# Designing a minibinder against an AP2/ERF domain-containing protein

The binder covers an arginine-rich helix on its target, the loop that follows, and the edge of a neighboring strand. This surface mixes positive charges and polar groups with an exposed leucine. The target is an AP2/ERF domain-containing protein from Phyllobacteriaceae, and the binder is a helical protein of 92 residues.

Target sequence, possibly a single domain: MTGKWSRSGIPHKGWTCVNVEDLDEPSEICEMCETQEIRYVHYMTHPDHAEMLGVGCVCAEKMEQDYEAPRMRERALRSAAHRRRNWLLRKWRVSHAGNSYLNTDGLNISIYRKGSDSWGGRILERSSGRSVESRRRYATEAAAKLGAFDGMIFLKTKGWPKT

Starting binder: DKFEELYQANQDLIEDADIPDESLDEAEDIIEQSIDFLEEQMDEMSKKQRKALIKAAKKLLKLYMKKKGEGDPEGLELLEELEEVEALEAAQ

The two are predicted to dock like this:
């Protein structure tokens, strides 16, 4: 046992994960064991501990008493990172109006020029026809595509698309 | 370097040997883009690069077809195209 595992008054179990973050490389120390350098930080809370702890997946498994949940959270982040990195390699098509578009995840994602050095994106839910447009202007088509990926991920947290 | 991007994209999707349902259309795109790149740039690629990308695309296609079903029309079309590209590479 190391770190907070060996300190009195620190609960060992009954913790809940409220967020997970990918640091892109191992760069923080697990706040529970205080020895492991971690890339994926699981933010853990407990009713009997005032401070939230950022921990690695091994400590998180023990703290929440669930061997699969931390691994599944990390896999989801890793999958999202791969999807974002490879997003520009998708087979983007050109509409009749000359806009780049992609149909994925039940959404139509369109990228259009707003000006000479200005790009925007639109995400359309194909089932309902409802849509949102980026409020931000992007300097390049590629930046607008990546912004649309981030918008898609956000809309999915809002229940898009409804099946 | 587009070779490295495509090679890495194939490897990303192969990583866990189980393509998530939400990544199936990405896998199809990456296989198709790999085939297109091989067809367009074969003479400009090293023999090592050609073999590496073909091998990665074949592995990804196997996983794709396992998930979609062996009779999936898109999978069968990609298989035919990839076999044609492999034959062209062998004839170099």
């Amino acid at each position: 046992m190391t770190g907070k595992w060996s300190r009195s008054g620190i609960p060992h179990k009954g913790w809940t994960c409220v967020n997970v973050e990918d640091l892109d490389e191992p760069s923080e120390i697990c706040e529970m064991c205080e020895t492991q350098e971690i890339r994926y930080v699981h933010y853990m809370t407990h009713p009997d501990h005032a401070e939230m702890l950022g921990v690695g997946c091994v400590c998180a498994e023990k703290m929440e008493q669930d061997y699969e949940a931390p691994r599944m959270r990390e896999r989801a982040l890793r999958s999202a990172a791969h999807r974002r990195r490879n997003w520009l390699l998708r087979k983007w098509r050109v509409s009749h109006a000359g806009n780049s578009y992609l149909n994925t995840d039940g959404l139509n994602i369109s990228i259009y020029r707003k000006g000479s050095d200005s790009w925007g994106g639109r995400i359309l839910e194909r089932s309902s026809g409802r849509s949102v447009e980026s409020r931000r202007r992007y300097a390049t088509e590629a930046a607008a595509k990546l912004g649309a990926f981030d918008g898609m991920i956000f809309l999915k947290t809002k229940g898009w698309p409804k099946t | 370097d587009k070779f490295e991007e495509l090679y890495q994209a194939n490897q990303d999707l192969i990583e866990d040997a189980d393509i998530p349902d939400e990544s199936l259309d990405e896998a199809e795109d990456i296989i198709e883009q790999s085939i297109d790149f091989l067809e367009e740039q074969m003479d400009e690629m090293s023999k090592k690069q050609r073999k590496a990308l073909i091998k990665a695309a074949k592995k990804l296609l196997k996983l794709y077809m396992k998930k979609k079903g062996e009779g999936d029309p898109e999978g069968l079309e990609l298989l035919e195209e990839l076999e044609e590209v492999e034959a062209l590479e062998a004839a170099q």

Every structure and effect on binding here comes from a prediction model and is presumably a fair guess, but none is measured.

Initially, the binder's helix 1 lies along the target helix from Arg75 to Leu89, while its helix 2 meets target Asn86, Leu89, Arg90 and Lys91. Each mutant is made from, and compared with, the best design so far.

## 1. L79M

L79M leaves the modelled interaction about the same and is not kept. Neither leucine nor methionine at this helix 4 position steadily touches the target, although binder Ser23 gains a hydrogen bond to target Ser79.

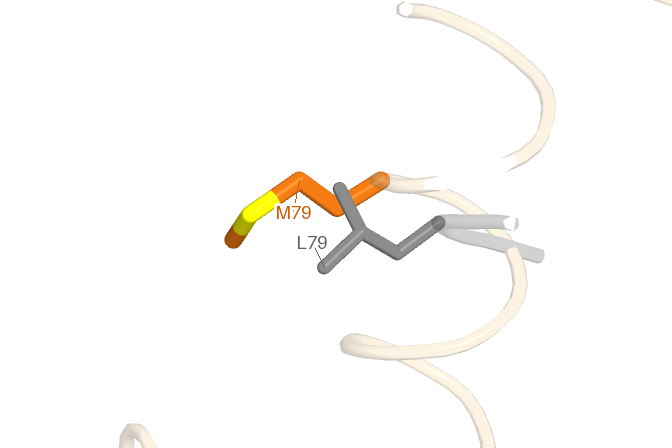
L79M has no target residue near enough to draw; close-ups show old side chains in gray, new ones in orange and target residues in blue. Dashes in these pictures mark polar contacts in a single prediction; the discussion ignores those that don't recur across predictions.

## 2. E5W+D25Q+I30M

E5W+D25Q+I30M scores far below the starting design. Binder Glu5 and Ile30 originally rest against target Leu89 from helices 1 and 2, while binder Asp25 only grazes the surface. The mutant cannot be placed reliably. Disturbed packing around the leucine is plausible, but no replacement is isolated.

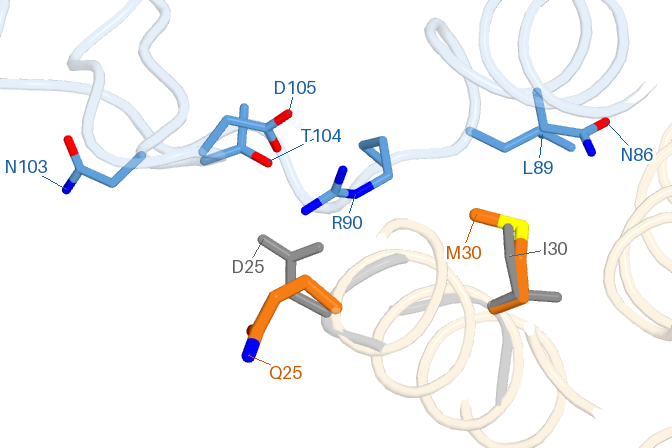
D25Q and I30M, overlaid on the earlier pose, near target Leu89, Arg90 and Thr104.

## 3. D29N

With D29N, the modelled interaction gets much weaker. Asp29, in binder helix 2, forms a salt bridge with target Arg90 and a hydrogen bond to the Lys91 backbone. Asparagine has a similar shape but yields no dependable complex, suggesting that the negative charge matters.

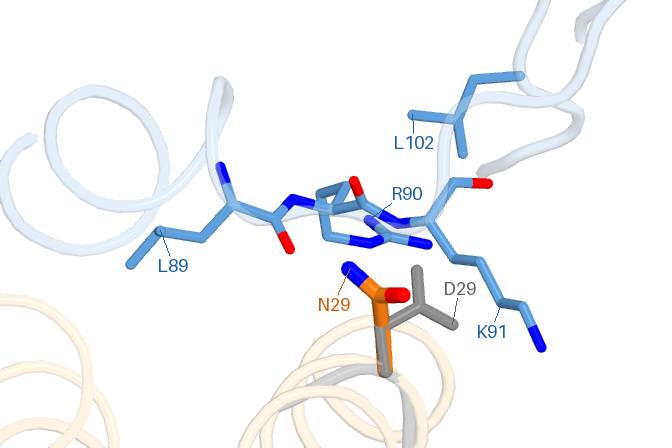
D29N, overlaid on the earlier pose, beside target Arg90 and Lys91.

## 4. E5D+A9I+D12Q

The predicted effect of E5D+A9I+D12Q is negative. In binder helix 1, Asp5 still touches target Leu89, Ile9 now reaches it too, and Gln12 gives up the salt bridge to target Arg85. Binder Ile30 loses its contact with that leucine. Crowding may contribute, but the replacements cannot be judged separately.

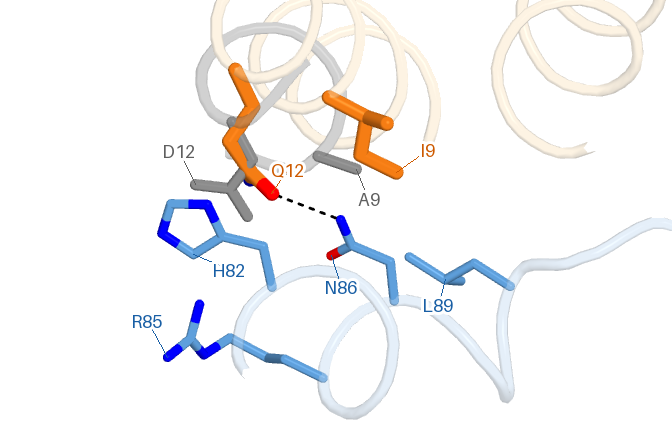
D12Q and A9I with target His82, Arg85, Asn86 and Leu89.

## 5. L6P

L6P is strongly disfavored by the calculation. Binder Leu6 sits against target Leu89, whereas the proline mutant has no trustworthy placement. Proline lacks the backbone hydrogen used in helical bonding, so it probably distorts helix 1 besides removing a hydrophobic contact.

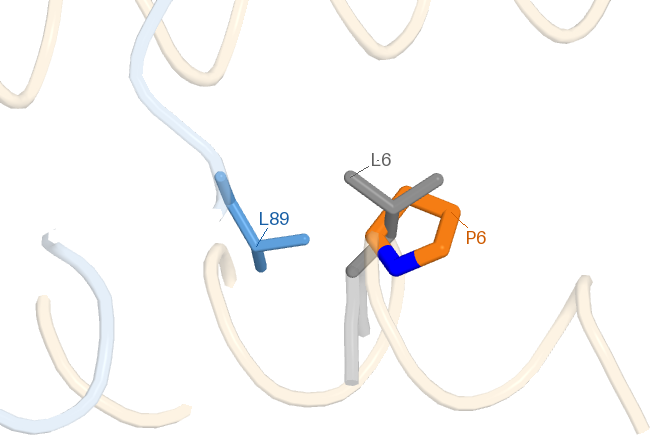
L6P beside target Leu89.

## 6. I19S

I19S scores above the starting design and becomes the best design so far. In the loop between binder helices 1 and 2, isoleucine has no lasting target contact, but serine hydrogen-bonds to target Ser79. Binder Asp16 also takes over from Glu15 in bonding to target His82. A small hydroxyl group may help the loop settle against this polar surface.

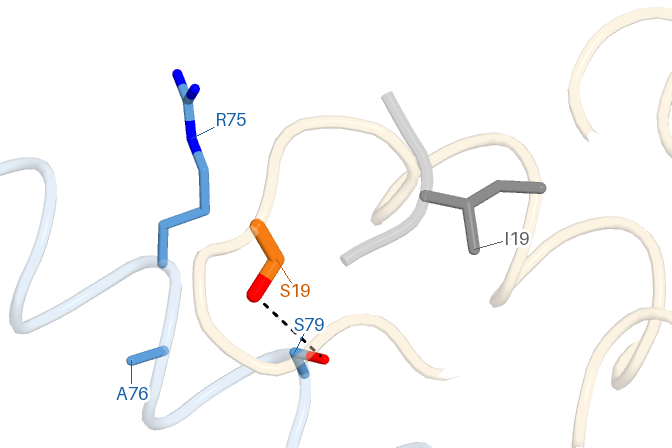
I19S, with the old binder overlaid on the new pose, near target Arg75, Ala76 and Ser79.

## 7. E39K+Y64R

E39K+Y64R makes the modelled interaction stronger, and both replacements are carried forward. These positions, in binder helices 2 and 3, have no steady target partner before or after. Binder Ala9 loses its packing against target Asn86, so the contacts do not explain the gain.

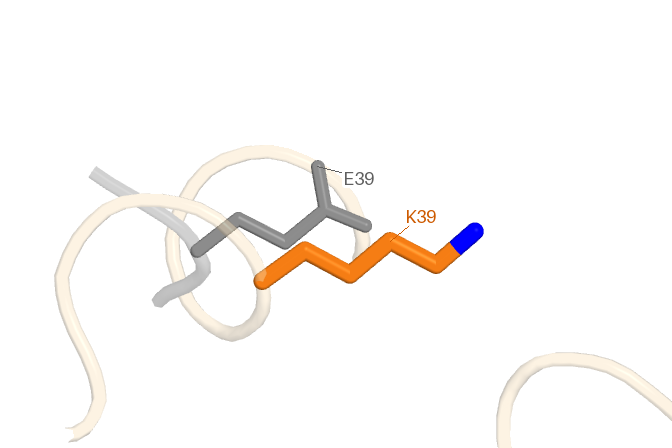
E39K, with no target residue close enough to draw.

## 8. E5Q+E22W+S34A

The calculation favors E5Q+E22W+S34A, making it the best design so far. Binder Gln5 touches target Leu89 as glutamate does, and binder Lys2 now joins it. Binder positions 22, in the loop, and 34, in helix 2, remain without steady target contacts. Fuller coverage of the leucine may help, though no single replacement can take credit.

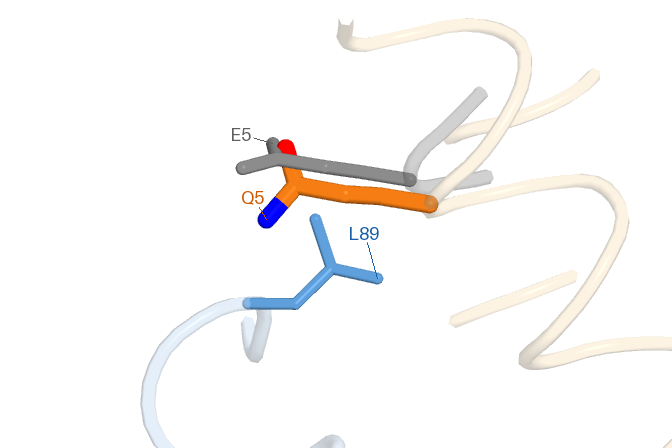
E5Q beside target Leu89.

## 9. A9S+D12L

A9S+D12L scores about level with the best design so far and is not kept. In binder helix 1, Ser9 gains a hydrogen bond to target Asn86, while Leu12 loses the bonds to target Asn86 and Arg85. Binder Lys2 and Leu6 leave target Leu89, but binder Leu13 and Asp16 engage target Arg83. Gains and losses may cancel.

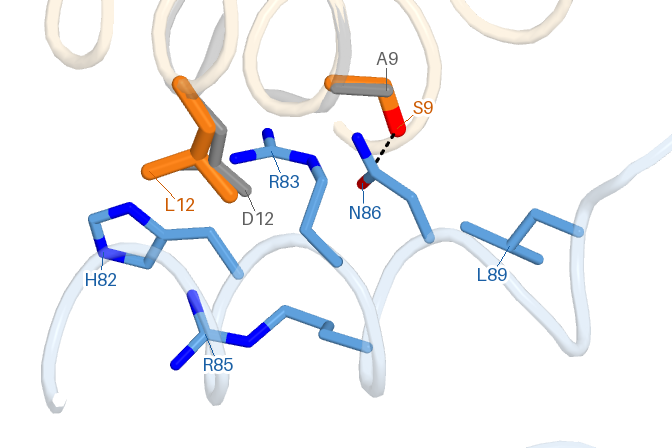
D12L and A9S with target His82, Arg83, Arg85 and Asn86.

## 10. Q33V

The Q33V mutant is much less likely to bind, by the model. Gln33, in binder helix 2, hydrogen-bonds to the backbone of target Leu89 and lies against Lys91. Valine is shorter and cannot make that bond, which may explain why no convincing complex emerges.

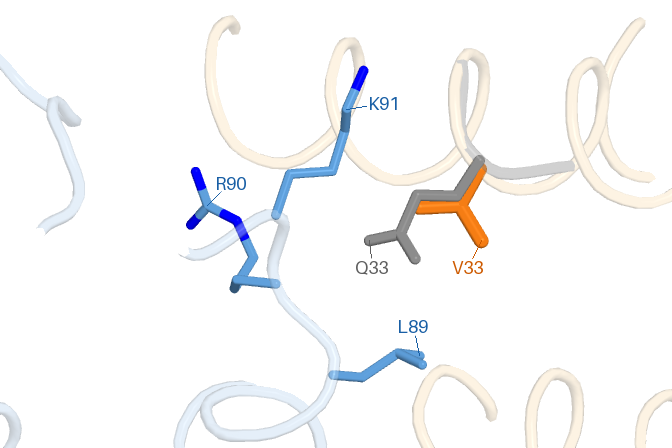
Q33V, overlaid on the earlier pose, with target Leu89, Arg90 and Lys91.

## 11. L6S+D16N+E32M

L6S+D16N+E32M has a large negative predicted effect. Binder Ser6 hardly reaches target Leu89, and binder Met32 loses the salt bridge to target Lys91. Binder Asn16 preserves the contacts with target Ser79 and His82. The losses at positions 6 and 32 are therefore likelier causes, although neither is isolated.

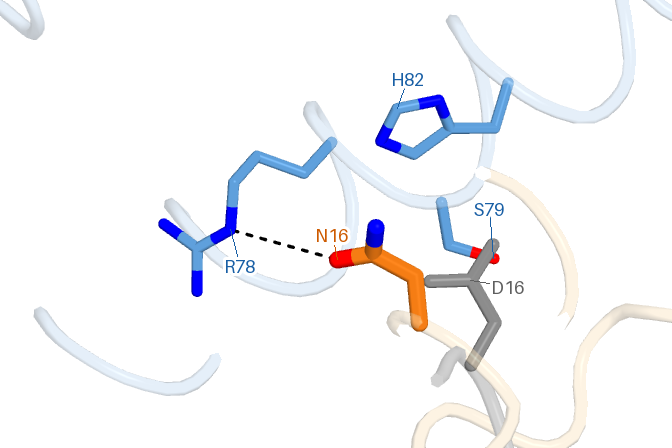
D16N with target Arg78, Ser79 and His82.

## 12. E26W

E26W scores far below the best design so far. In binder helix 2, tryptophan spreads across target Arg83, Trp87, Arg90 and Phe149, but sacrifices glutamate's salt bridge to Arg83. Binder Asp25 also slips off target Thr104. Broader packing apparently cannot substitute for a well-placed charge here.

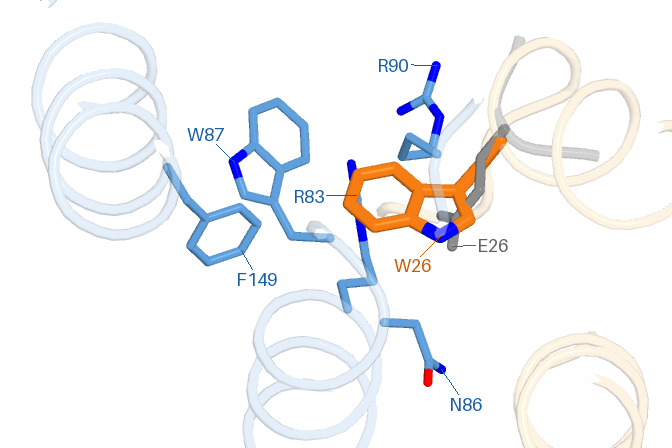
E26W among target Arg83, Trp87, Arg90 and Phe149.

## 13. Q5M+D25S+E32M

With Q5M+D25S+E32M, the modelled interaction weakens sharply. Before replacement, binder Gln5 touches target Leu89, binder Asp25 bonds to the backbone of target Asp105, and binder Glu32 pairs with target Lys91. The mutant's placement is uncertain. Removing acidic groups facing a basic surface is one possible cause.

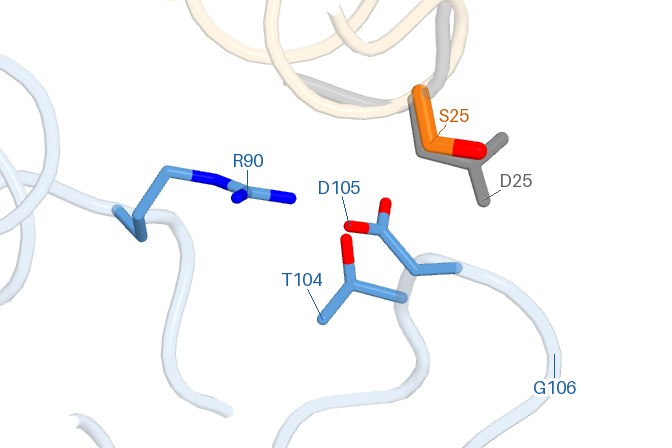
D25S, overlaid on the earlier pose, near target Arg90, Thr104 and Asp105.

## 14. D16Q

D16Q is disfavored by the calculation. In binder helix 1, glutamine still lies against target Ser79 and His82 but loses the hydrogen bond to the histidine. Aspartate and asparagine both make that bond, so the extra length probably misplaces the polar group.

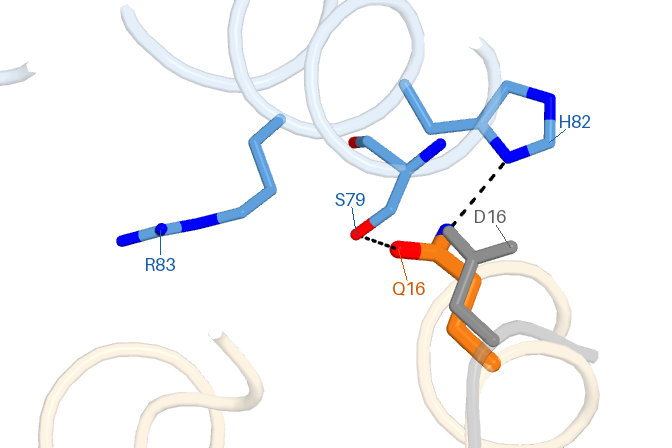
D16Q with target Ser79, His82 and Arg83.

## 15. A9T

A9T makes binding less likely, by the model. Threonine adds a hydrogen bond to target Asn86, yet binder Leu6 and Ile30 both lose target Leu89. Ile30 also loses that contact in the Ile9 mutant, suggesting that branching near the backbone fits poorly at this helix 1 position.

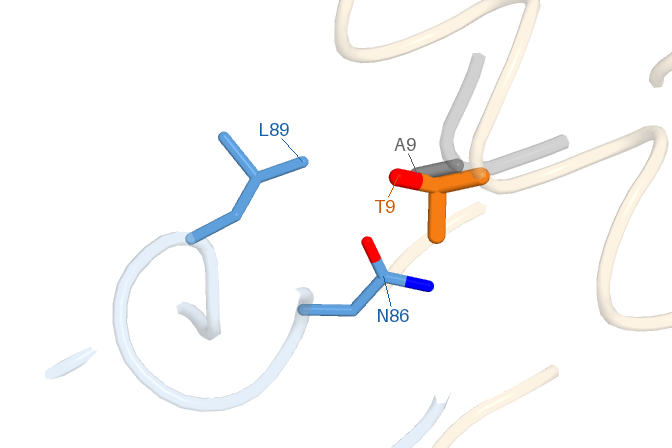
A9T beside target Asn86 and Leu89.

## 16. P20W+D29W

For P20W+D29W, the predicted effect is strongly negative. Binder Trp29 still touches target Arg90 and Lys91 but forms no salt bridge, and binder Trp20, like proline, finds no steady partner. The loop's Ser19 and Ser23 lose their hydrogen bonds to the target. As with D29N, lost charge may matter, though the loop replacement could contribute.

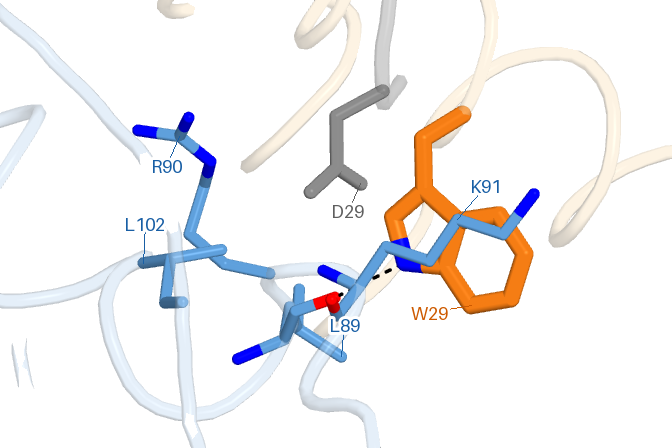
D29W with target Leu89, Arg90 and Lys91.

## 17. D25E+A56L

D25E+A56L has a roughly neutral predicted effect and is not kept. Binder Glu25 stays against target Thr104 and near the like charge of target Asp105, but loses the bond to its backbone. Position 56, in binder helix 3, remains without steady contact. That hydrogen bond thus seems dispensable in this setting.

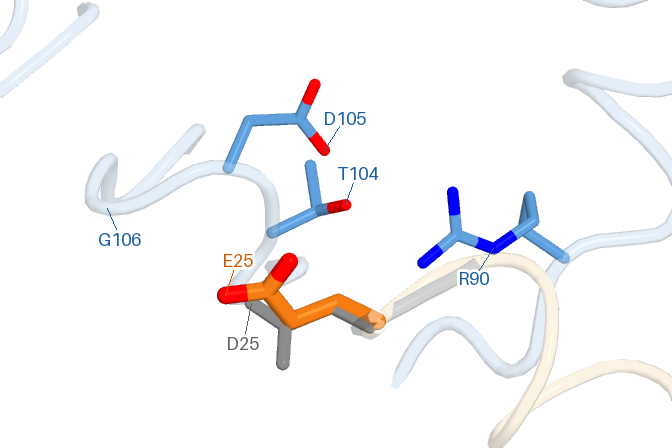
D25E near target Arg90, Thr104 and Asp105.

## 18. D21Q+E26L+E32D

D21Q+E26L+E32D is heavily disfavored by the calculation. Binder Asp21, in the loop, and Glu26 ordinarily form salt bridges with target Arg83, while binder Glu32 pairs with target Lys91. The mutant has no reliable bound arrangement. Neutralizing the arginine's partners and shortening the lysine's could each contribute.

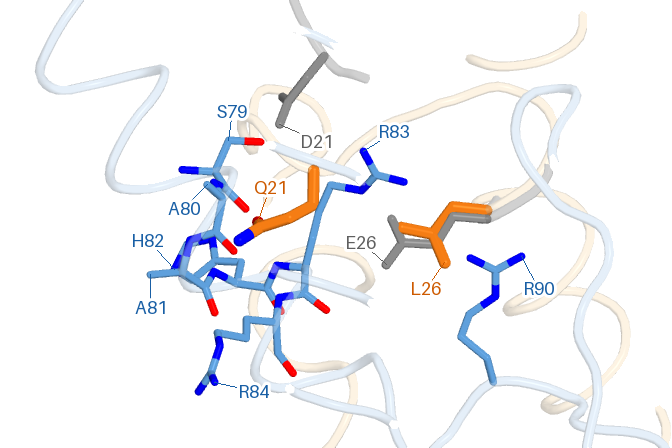
D21Q and E26L, overlaid on the earlier pose, near target Ser79, Arg83 and Arg90.

## The resulting design and what the predictions favor

The best design overall is mutant 8, which carries E5Q+I19S+E22W+S34A+E39K+Y64R. It scores far above the start, and its interface is predicted with confidence.

Final binder: DKFEQLYQANQDLIEDADSPDWSLDEAEDIIEQAIDFLKEQMDEMSKKQRKALIKAAKKLLKLRMKKKGEGDPEGLELLEELEEVEALEAAQ

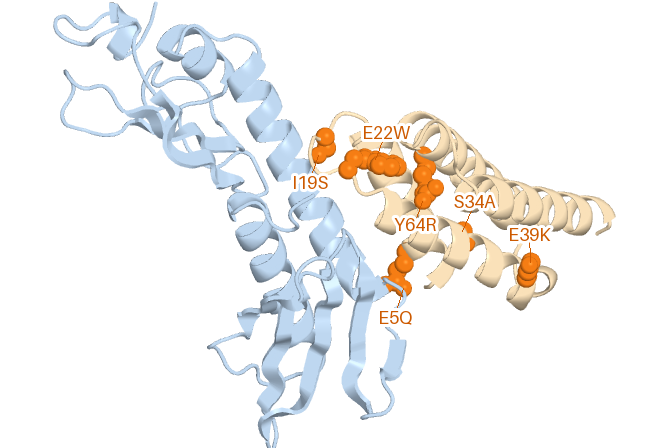
The whole final complex, with the target pale blue, the binder pale orange and side chains that differ from the start as orange spheres.

The predictions favor acidic side chains opposite the target's positive charges: binder Asp29 at target Arg90, binder Asp21 and Glu26 at target Arg83, and binder Glu32 at target Lys91. Single replacements support positions 26 and 29 most directly. The salt bridge from binder Asp12 to target Arg85 appears more negotiable.

They also favor enclosing target Leu89 with binder Lys2, Gln5 and the hydrophobic Leu6 and Ile30, while binder Gln33 bonds to its backbone and position 9 stays small. Near target Ser79 and His82, short polar side chains such as binder Asp16 and Ser19 fit best.

By the model, the things to avoid are proline at binder position 6, branched side chains at 9, a short nonpolar residue at 33, and trading the acids at 26 or 29 for neutral side chains, even bulky ones that touch more of the target.